Student: The target is a YbaK/aminoacyl-tRNA synthetase-associated domain-containing protein from unclassified Candidatus Gracilibacteria: MQRIFDKLDELKINYKNFSHNPTFTCAEARNVEIPGKRVKSLLLNNKSKLKFFMIVLEDEKRLDVKKLQKMLGEAKLSFMSGDLIFEKTGVEIGHISPFALINNLEKDIKVIFDLELKDEEVGFHPLRNDNTVVLNLGSMEIFLKDLNIEYFYLEL

The starting nanobody, numbered sequentially along its chain, is: QVQLVESGGGLVQPGGSLRLSCAASGFRFRNYGMSWVRQAPGEGFEWVSSIFPEGQVLDGDSAKGRFTTSRDDAKNTLYLQMSNLQPEDTGVYYCATNDGGDDIEDARSWGQGTQVTVSS

Predicted starting complex, target first:
Amino acid sequence: MQRIFDKLDELKINYKNFSHNPTFTCAEARNVEIPGKRVKSLLLNNKSKLKFFMIVLEDEKRLDVKKLQKMLGEAKLSFMSGDLIFEKTGVEIGHISPFALINNLEKDIKVIFDLELKDEEVGFHPLRNDNTVVLNLGSMEIFLKDLNIEYFYLEL
Amino acid sequence: QVQLVESGGGLVQPGGSLRLSCAASGFRFRNYGMSWVRQAPGEGFEWVSSIFPEGQVLDGDSAKGRFTTSRDDAKNTLYLQMSNLQPEDTGVYYCATNDGGDDIEDARSWGQGTQVTVSS
Repeated sequence: MQRIFDKLDELKINYKNFSHNPTFTCAEARNVEIPGKRVKSLLLNNKSKLKFFMIVLEDEKRLDVKKLQKMLGEAKLSFMSGDLIFEKTGVEIGHISPFALINNLEKDIKVIFDLELKDEEVGFHPLRNDNTVVLNLGSMEIFLKDLNIEYFYLEL
Repeated sequence: QVQLVESGGGLVQPGGSLRLSCAASGFRFRNYGMSWVRQAPGEGFEWVSSIFPEGQVLDGDSAKGRFTTSRDDAKNTLYLQMSNLQPEDTGVYYCATNDGGDDIEDARSWGQGTQVTVSS
């Protein structure tokens, strides 16, 4: 977690971090005023397992995998297992966000943001699910560029 | 060793409901996708649905609008809530670990199945 804060400070990115209780109830989490859009980060691979994608979209939205396959020119996209996610990012399911790509040494995961999130304030877990970092999505782009991680916007 | 044990099947009238369960052990359940697959008498296997660790569900055509797939990672249990059952839903329902997709070929380790019979 501190590695994320140190990197954001190095990049002079404005952010707010909120500590909260990660484990007890959705009602308790909703009683904490955390600004910004709630998102989820889904990790997929293609059939050959040579291409990897992190899809960032609103928490309640369902990813249309068939639509995404057509947009990316892939015959099949599959959700990554928790074991492969840990191998590539060093984090467990539930802790995943674009911040986890600080540990993706191969730089082989491409990030796809839902276009509706462009320029929004968005909350992301800083490698821990008991904290949320809120920042403008443009600041996340700066973070990813510093890591040499590719990213795109698509209408999901 | 992966073990998957289905339960909750039985005889039900058309229009009825059943809830199937799959108890899983021998692997880190929360890290893997899971599927429901069924086989009607004298037919091949049909993929019913898949659910993935982050909670996204992919439904097959037979499941859309009638079946709800869920998981309880604390209990290592996969569920299929079936409603508005029809005679063509009769078959053996299997729980399987899933290699990330929406295809019968993505099912890896299989349970022994539970019989669902829809009959007037």

Tutor: All structures and effects here come from comparing computed models, not from measurements.

Student: The first mutant changes the nanobody's CDR3: D to E at position 103 and D to N at 106. What happens?

Tutor: D103 grazes the target's K76, and D106 forms a salt bridge with it. The mutant is predicted to bind more weakly, with no reliable placement on the target. Losing the charge at 106 may be responsible, so the starting design stays.

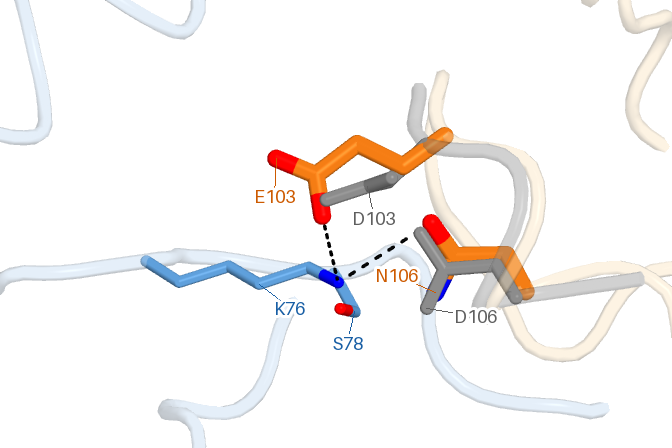
D103E and D106N near K76 and S78, with old side chains gray, new ones orange and target residues blue. Here and below, any dashes link polar atoms that lie close in one sampled model; only those that persist from model to model count as bonds in the text.

Student: What about Y to D at position 32, in CDR1, and G to S at 100, in CDR3?

Tutor: Y32 lies against the target's S81 and D83, hydrogen bonding to D83, while G100 makes a backbone-to-backbone hydrogen bond with the target's F79. Predicted binding is much weaker, and the pose is uncertain. D32 might repel D83, or serine might disturb the backbone pairing.

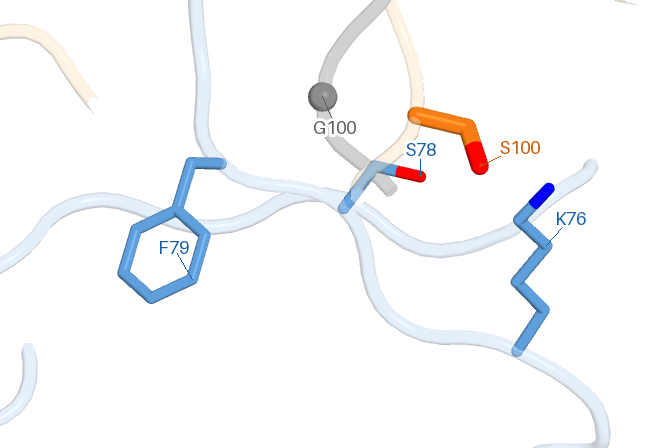
G100S, laid onto the earlier design's pose, beside target K76, S78 and F79.

Student: Suppose we take Y to R at position 32, with V to I at 57 in CDR2, which only brushes the target's R62.

Tutor: This mutant is predicted to bind more tightly and becomes the best design so far. R32 makes no lasting contact, and I57 still only brushes R62. Elsewhere, the binder's R30 gains the target's I93, its E54 trades L42 for I96 and the G94 backbone, and its Q56 loses a hydrogen bond to the L63 backbone. These shifts don't clearly explain the gain.

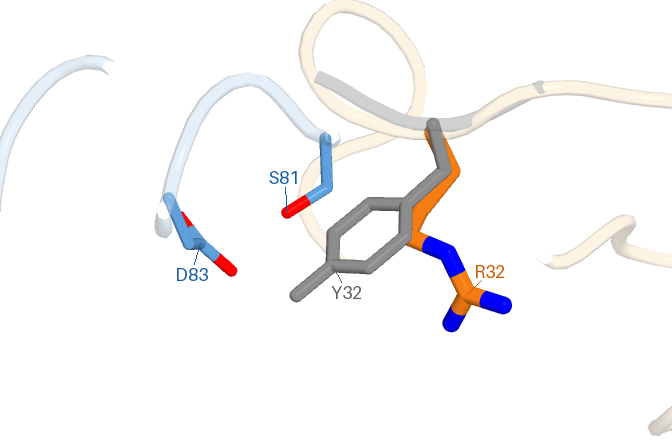
Y32R beside target S81 and D83.

Student: On that new base, how about D to S at position 59 and G to R at 100?

Tutor: D59, in CDR2, forms a salt bridge with the target's R62, and G100 pairs with the F79 backbone. The mutant is expected to bind far more weakly and has no dependable pose. It gives up an acid and adds a bulky positive charge near target lysines, and either could hurt.

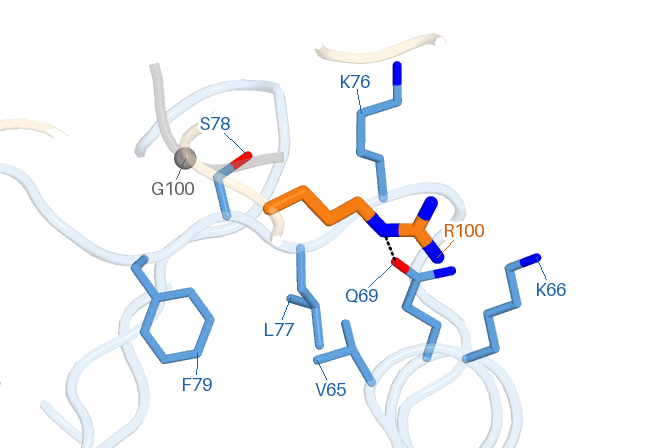
G100R among target residues including K66, K76 and F79.

Student: And N to S at position 31, with F to W at 52?

Tutor: N31, in CDR1, hydrogen bonds to the target's G82 backbone and to D83, while F52, in CDR2, rests on the target's F79. Much weaker binding is predicted, with no trustworthy placement. Serine may be too short or tryptophan too large.

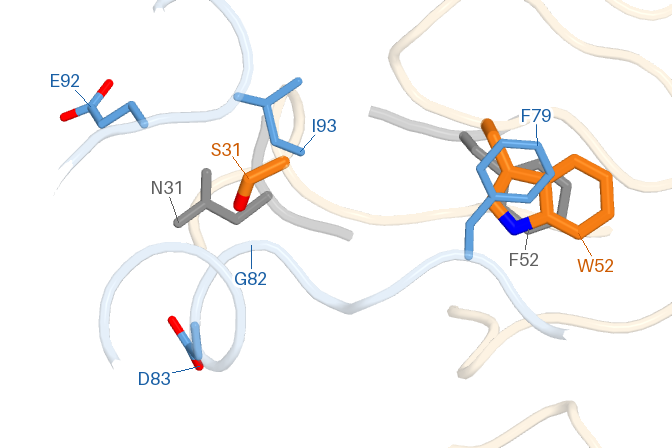
N31S and F52W near target F79, G82 and D83.

Student: Next is E to Q at position 54 and D to E at 99.

Tutor: E54, in CDR2, contacts the target's I93, I96 and G94 backbone, while D99, in CDR3, skims S78 and F79. The prediction is tighter binding, so both substitutions carry forward. Q54 settles against the target's L42, L43 and I85 and hydrogen bonds to the L43 and M80 backbones. A neutral amide plausibly suits this greasy spot, and unlike glutamate it can donate hydrogen bonds. E99 may also help by reaching the target's K49. Meanwhile, the binder's I57 gains a backbone hydrogen bond to R62, and its R30 slips off I93.

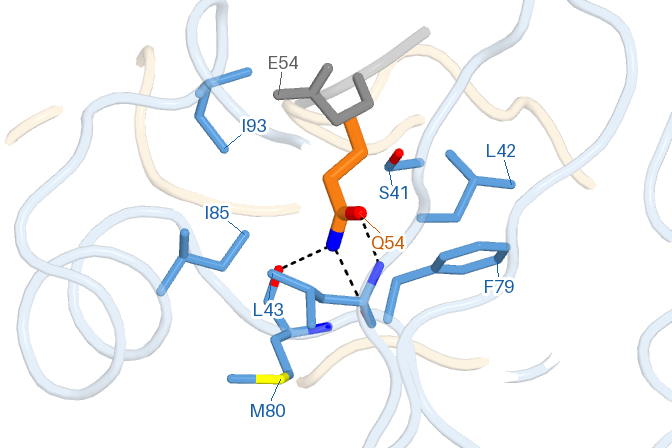
E54Q with target L42, L43, M80 and I85.

Student: What do P to I at position 53 and Q to M at 56 do?

Tutor: Both sit in CDR2, P53 against the target's I93 and Q56 against L42 and F79. This pair is predicted to bind much more weakly. Those contacts all persist, and I53 adds S81, so they don't explain the drop. Proline may be holding the loop in shape.

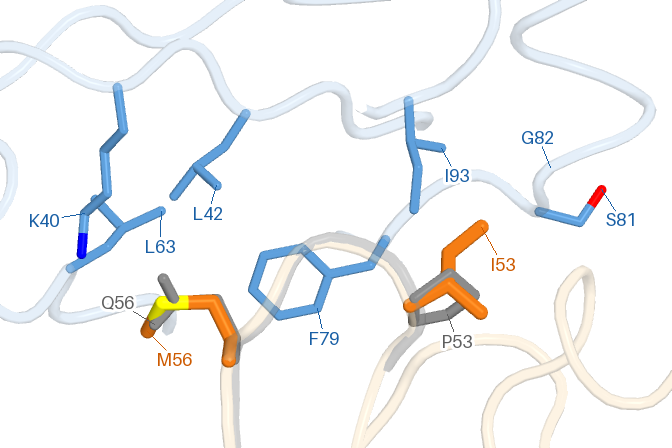
P53I and Q56M near target L42, F79, S81 and I93.

Student: How about Q to E at position 56, with D to E at 103?

Tutor: Q56 lies on the target's L42 and F79, and D103 now forms a salt bridge with K76. The mutant is modelled to bind more tightly, making it the best design so far. E56 keeps that packing and adds salt bridges to the target's K40 and R62, while E103 retains K76. The new charge pairing probably outweighs the loss of I57's backbone bond, though the substitutions aren't tested separately.

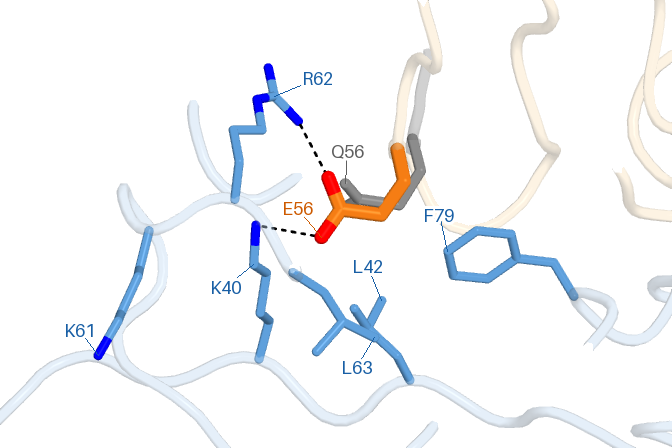
Q56E with target K40, L42, R62 and F79.

Student: From there, what about E to Y at position 56 and D to S at 106?

Tutor: E56 pairs with the target's K40 and R62, and D106 with K76. Predicted binding becomes far weaker. Y56 lies on the target's L42, L63 and F79 and hydrogen bonds to the L63 backbone, but S106 hardly reaches K76. The added packing apparently cannot replace the salt bridges.

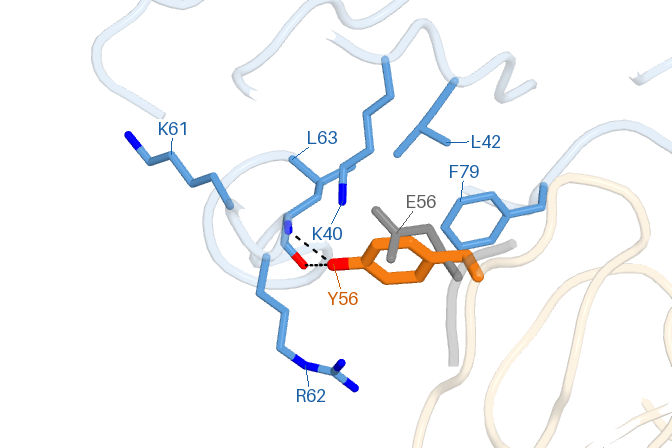
E56Y with target K40, R62, L63 and F79.

Student: And Q to V at position 54, with E to Q at 56?

Tutor: Q54 holds the target's L43 and M80 backbones, and E56 its K40 and R62. This one is expected to bind much more weakly. V54 touches the target's L42 and I93, but its side chain cannot hydrogen bond. Q56 contacts L63 and F79 but has no charge. Both losses probably matter.

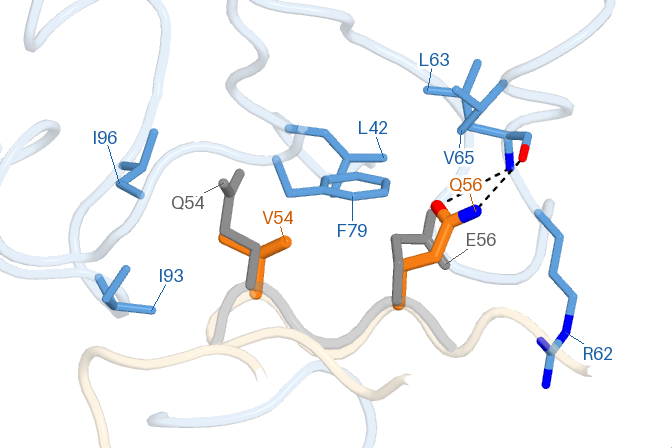
Q54V and E56Q near target L42, L63, F79 and I93.

Student: What happens with F to I at position 52 and G to D at 100?

Tutor: Both old residues engage the target's F79, F52 through its ring and G100 through its backbone. The mutant is predicted to bind far more weakly, and its placement is unresolved. Losing the aromatic contact or crowding the backbone pairing could be the cause.

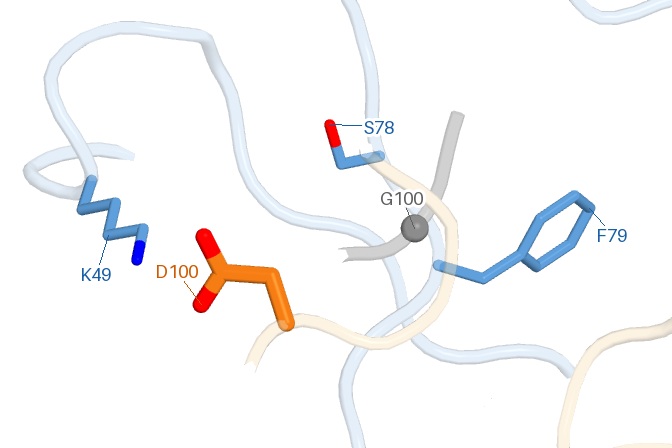
G100D, laid onto the earlier design's pose, near target K49, S78 and F79.

Student: Then R to S at position 28, with G to S at 100?

Tutor: R28, in CDR1, forms a salt bridge with the target's D83, and G100 still pairs with F79. The models give much weaker binding. S28 makes no stable contact, and S100's backbone bond goes to the target's S78 instead. Even a small side chain may shift this pairing, though the lost salt bridge could also be responsible.

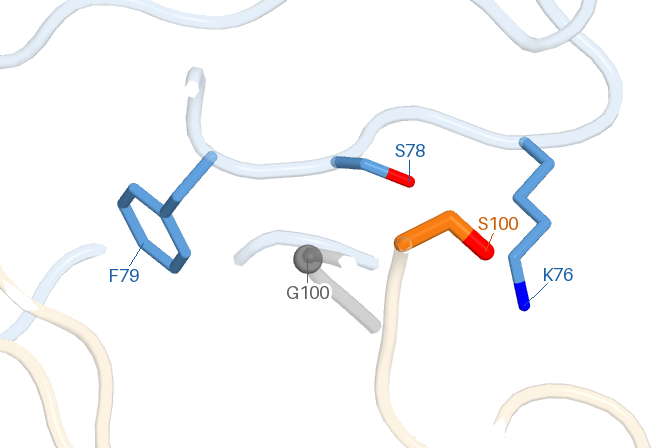
G100S beside target K76, S78 and F79.

Student: How does R to S at position 30 fare with Q to N at 54?

Tutor: R30, in CDR1, just grazes the target's I93, while Q54 reaches the L43 and M80 backbones. Binding is predicted to be far weaker. S30 has no consistent contact, N54 keeps only the target's L42, and the binder's R28 loses D83. Asparagine offers the same amide on a shorter arm, so reach seems to matter.

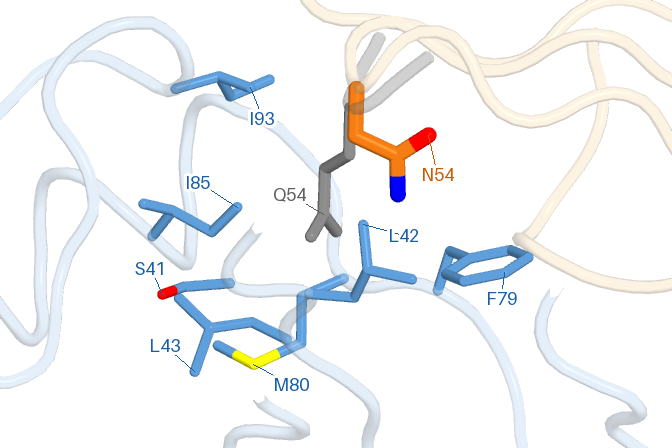
Q54N with target L42, L43, M80 and I85.

Student: What about F to I at position 52, with D to S at 106?

Tutor: F52 rests on the target's F79, and D106 pairs with K76. Together the substitutions are expected to bind much more weakly, with no convincing pose. Each has appeared in another weakened mutant, but never alone, so their shares are unclear.

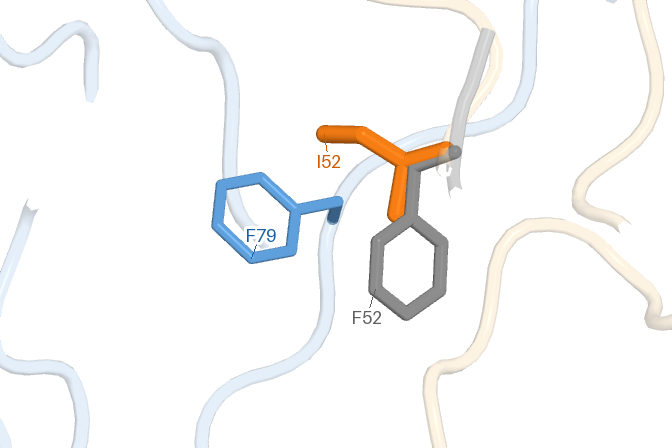
F52I beside target F79.

Student: And N to Q at position 31, with Q to V at 54?

Tutor: N31 binds the target's G82 and D83, while Q54 lies against L42, L43 and I85. The prediction is far weaker binding. Q31 keeps G82 but swaps D83 for the target's E92, and V54 touches L42 and I93. The binder's E56 gains a hydrogen bond to the L63 backbone, which seems not to offset Q54's lost bonds and N31's lost partner.

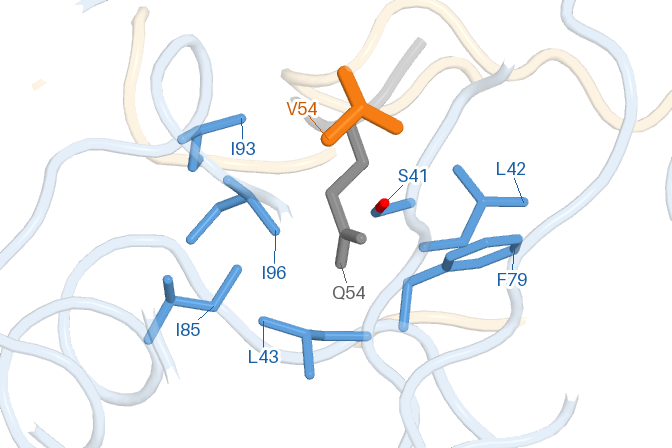
Q54V with target L42, L43, I85 and I93.

Student: Which design is best overall?

Tutor: The one carrying R32, Q54, E56, I57, E99 and E103. It has a confident modelled interface and is predicted to bind much more tightly than the start: QVQLVESGGGLVQPGGSLRLSCAASGFRFRNRGMSWVRQAPGEGFEWVSSIFPQGEILDGDSAKGRFTTSRDDAKNTLYLQMSNLQPEDTGVYYCATNEGGDEIEDARSWGQGTQVTVSS

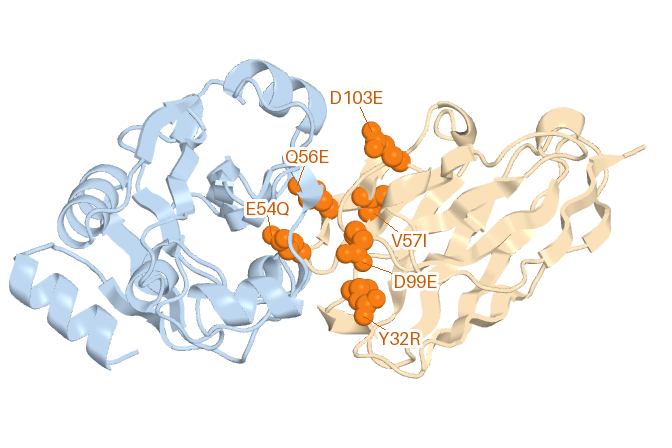
The final complex, with the target pale blue, the binder pale orange and side chains that differ from the start as orange spheres.

Student: So what does this target want from a binder?

Tutor: Substitutions come in pairs, so single-position lessons are inferences. Around the target's F79, the predictions favor phenylalanine at binder position 52 and glycine at 100, with proline at 53 against I93. Position 54 suits glutamine, a neutral amide long enough to reach the L43 and M80 backbones.

Charges should be complementary: glutamate at binder position 56 for the target's K40 and R62, an acid at 102 for K66, and acids at 103, 105 and 106 for K76. Around the target's G82 and D83, the models favor the binder's N31 and R28.

They disfavor adding a side chain at 100, shortening 54, replacing F52 or P53, and neutralizing 56 or 106, even in exchange for more hydrophobic packing.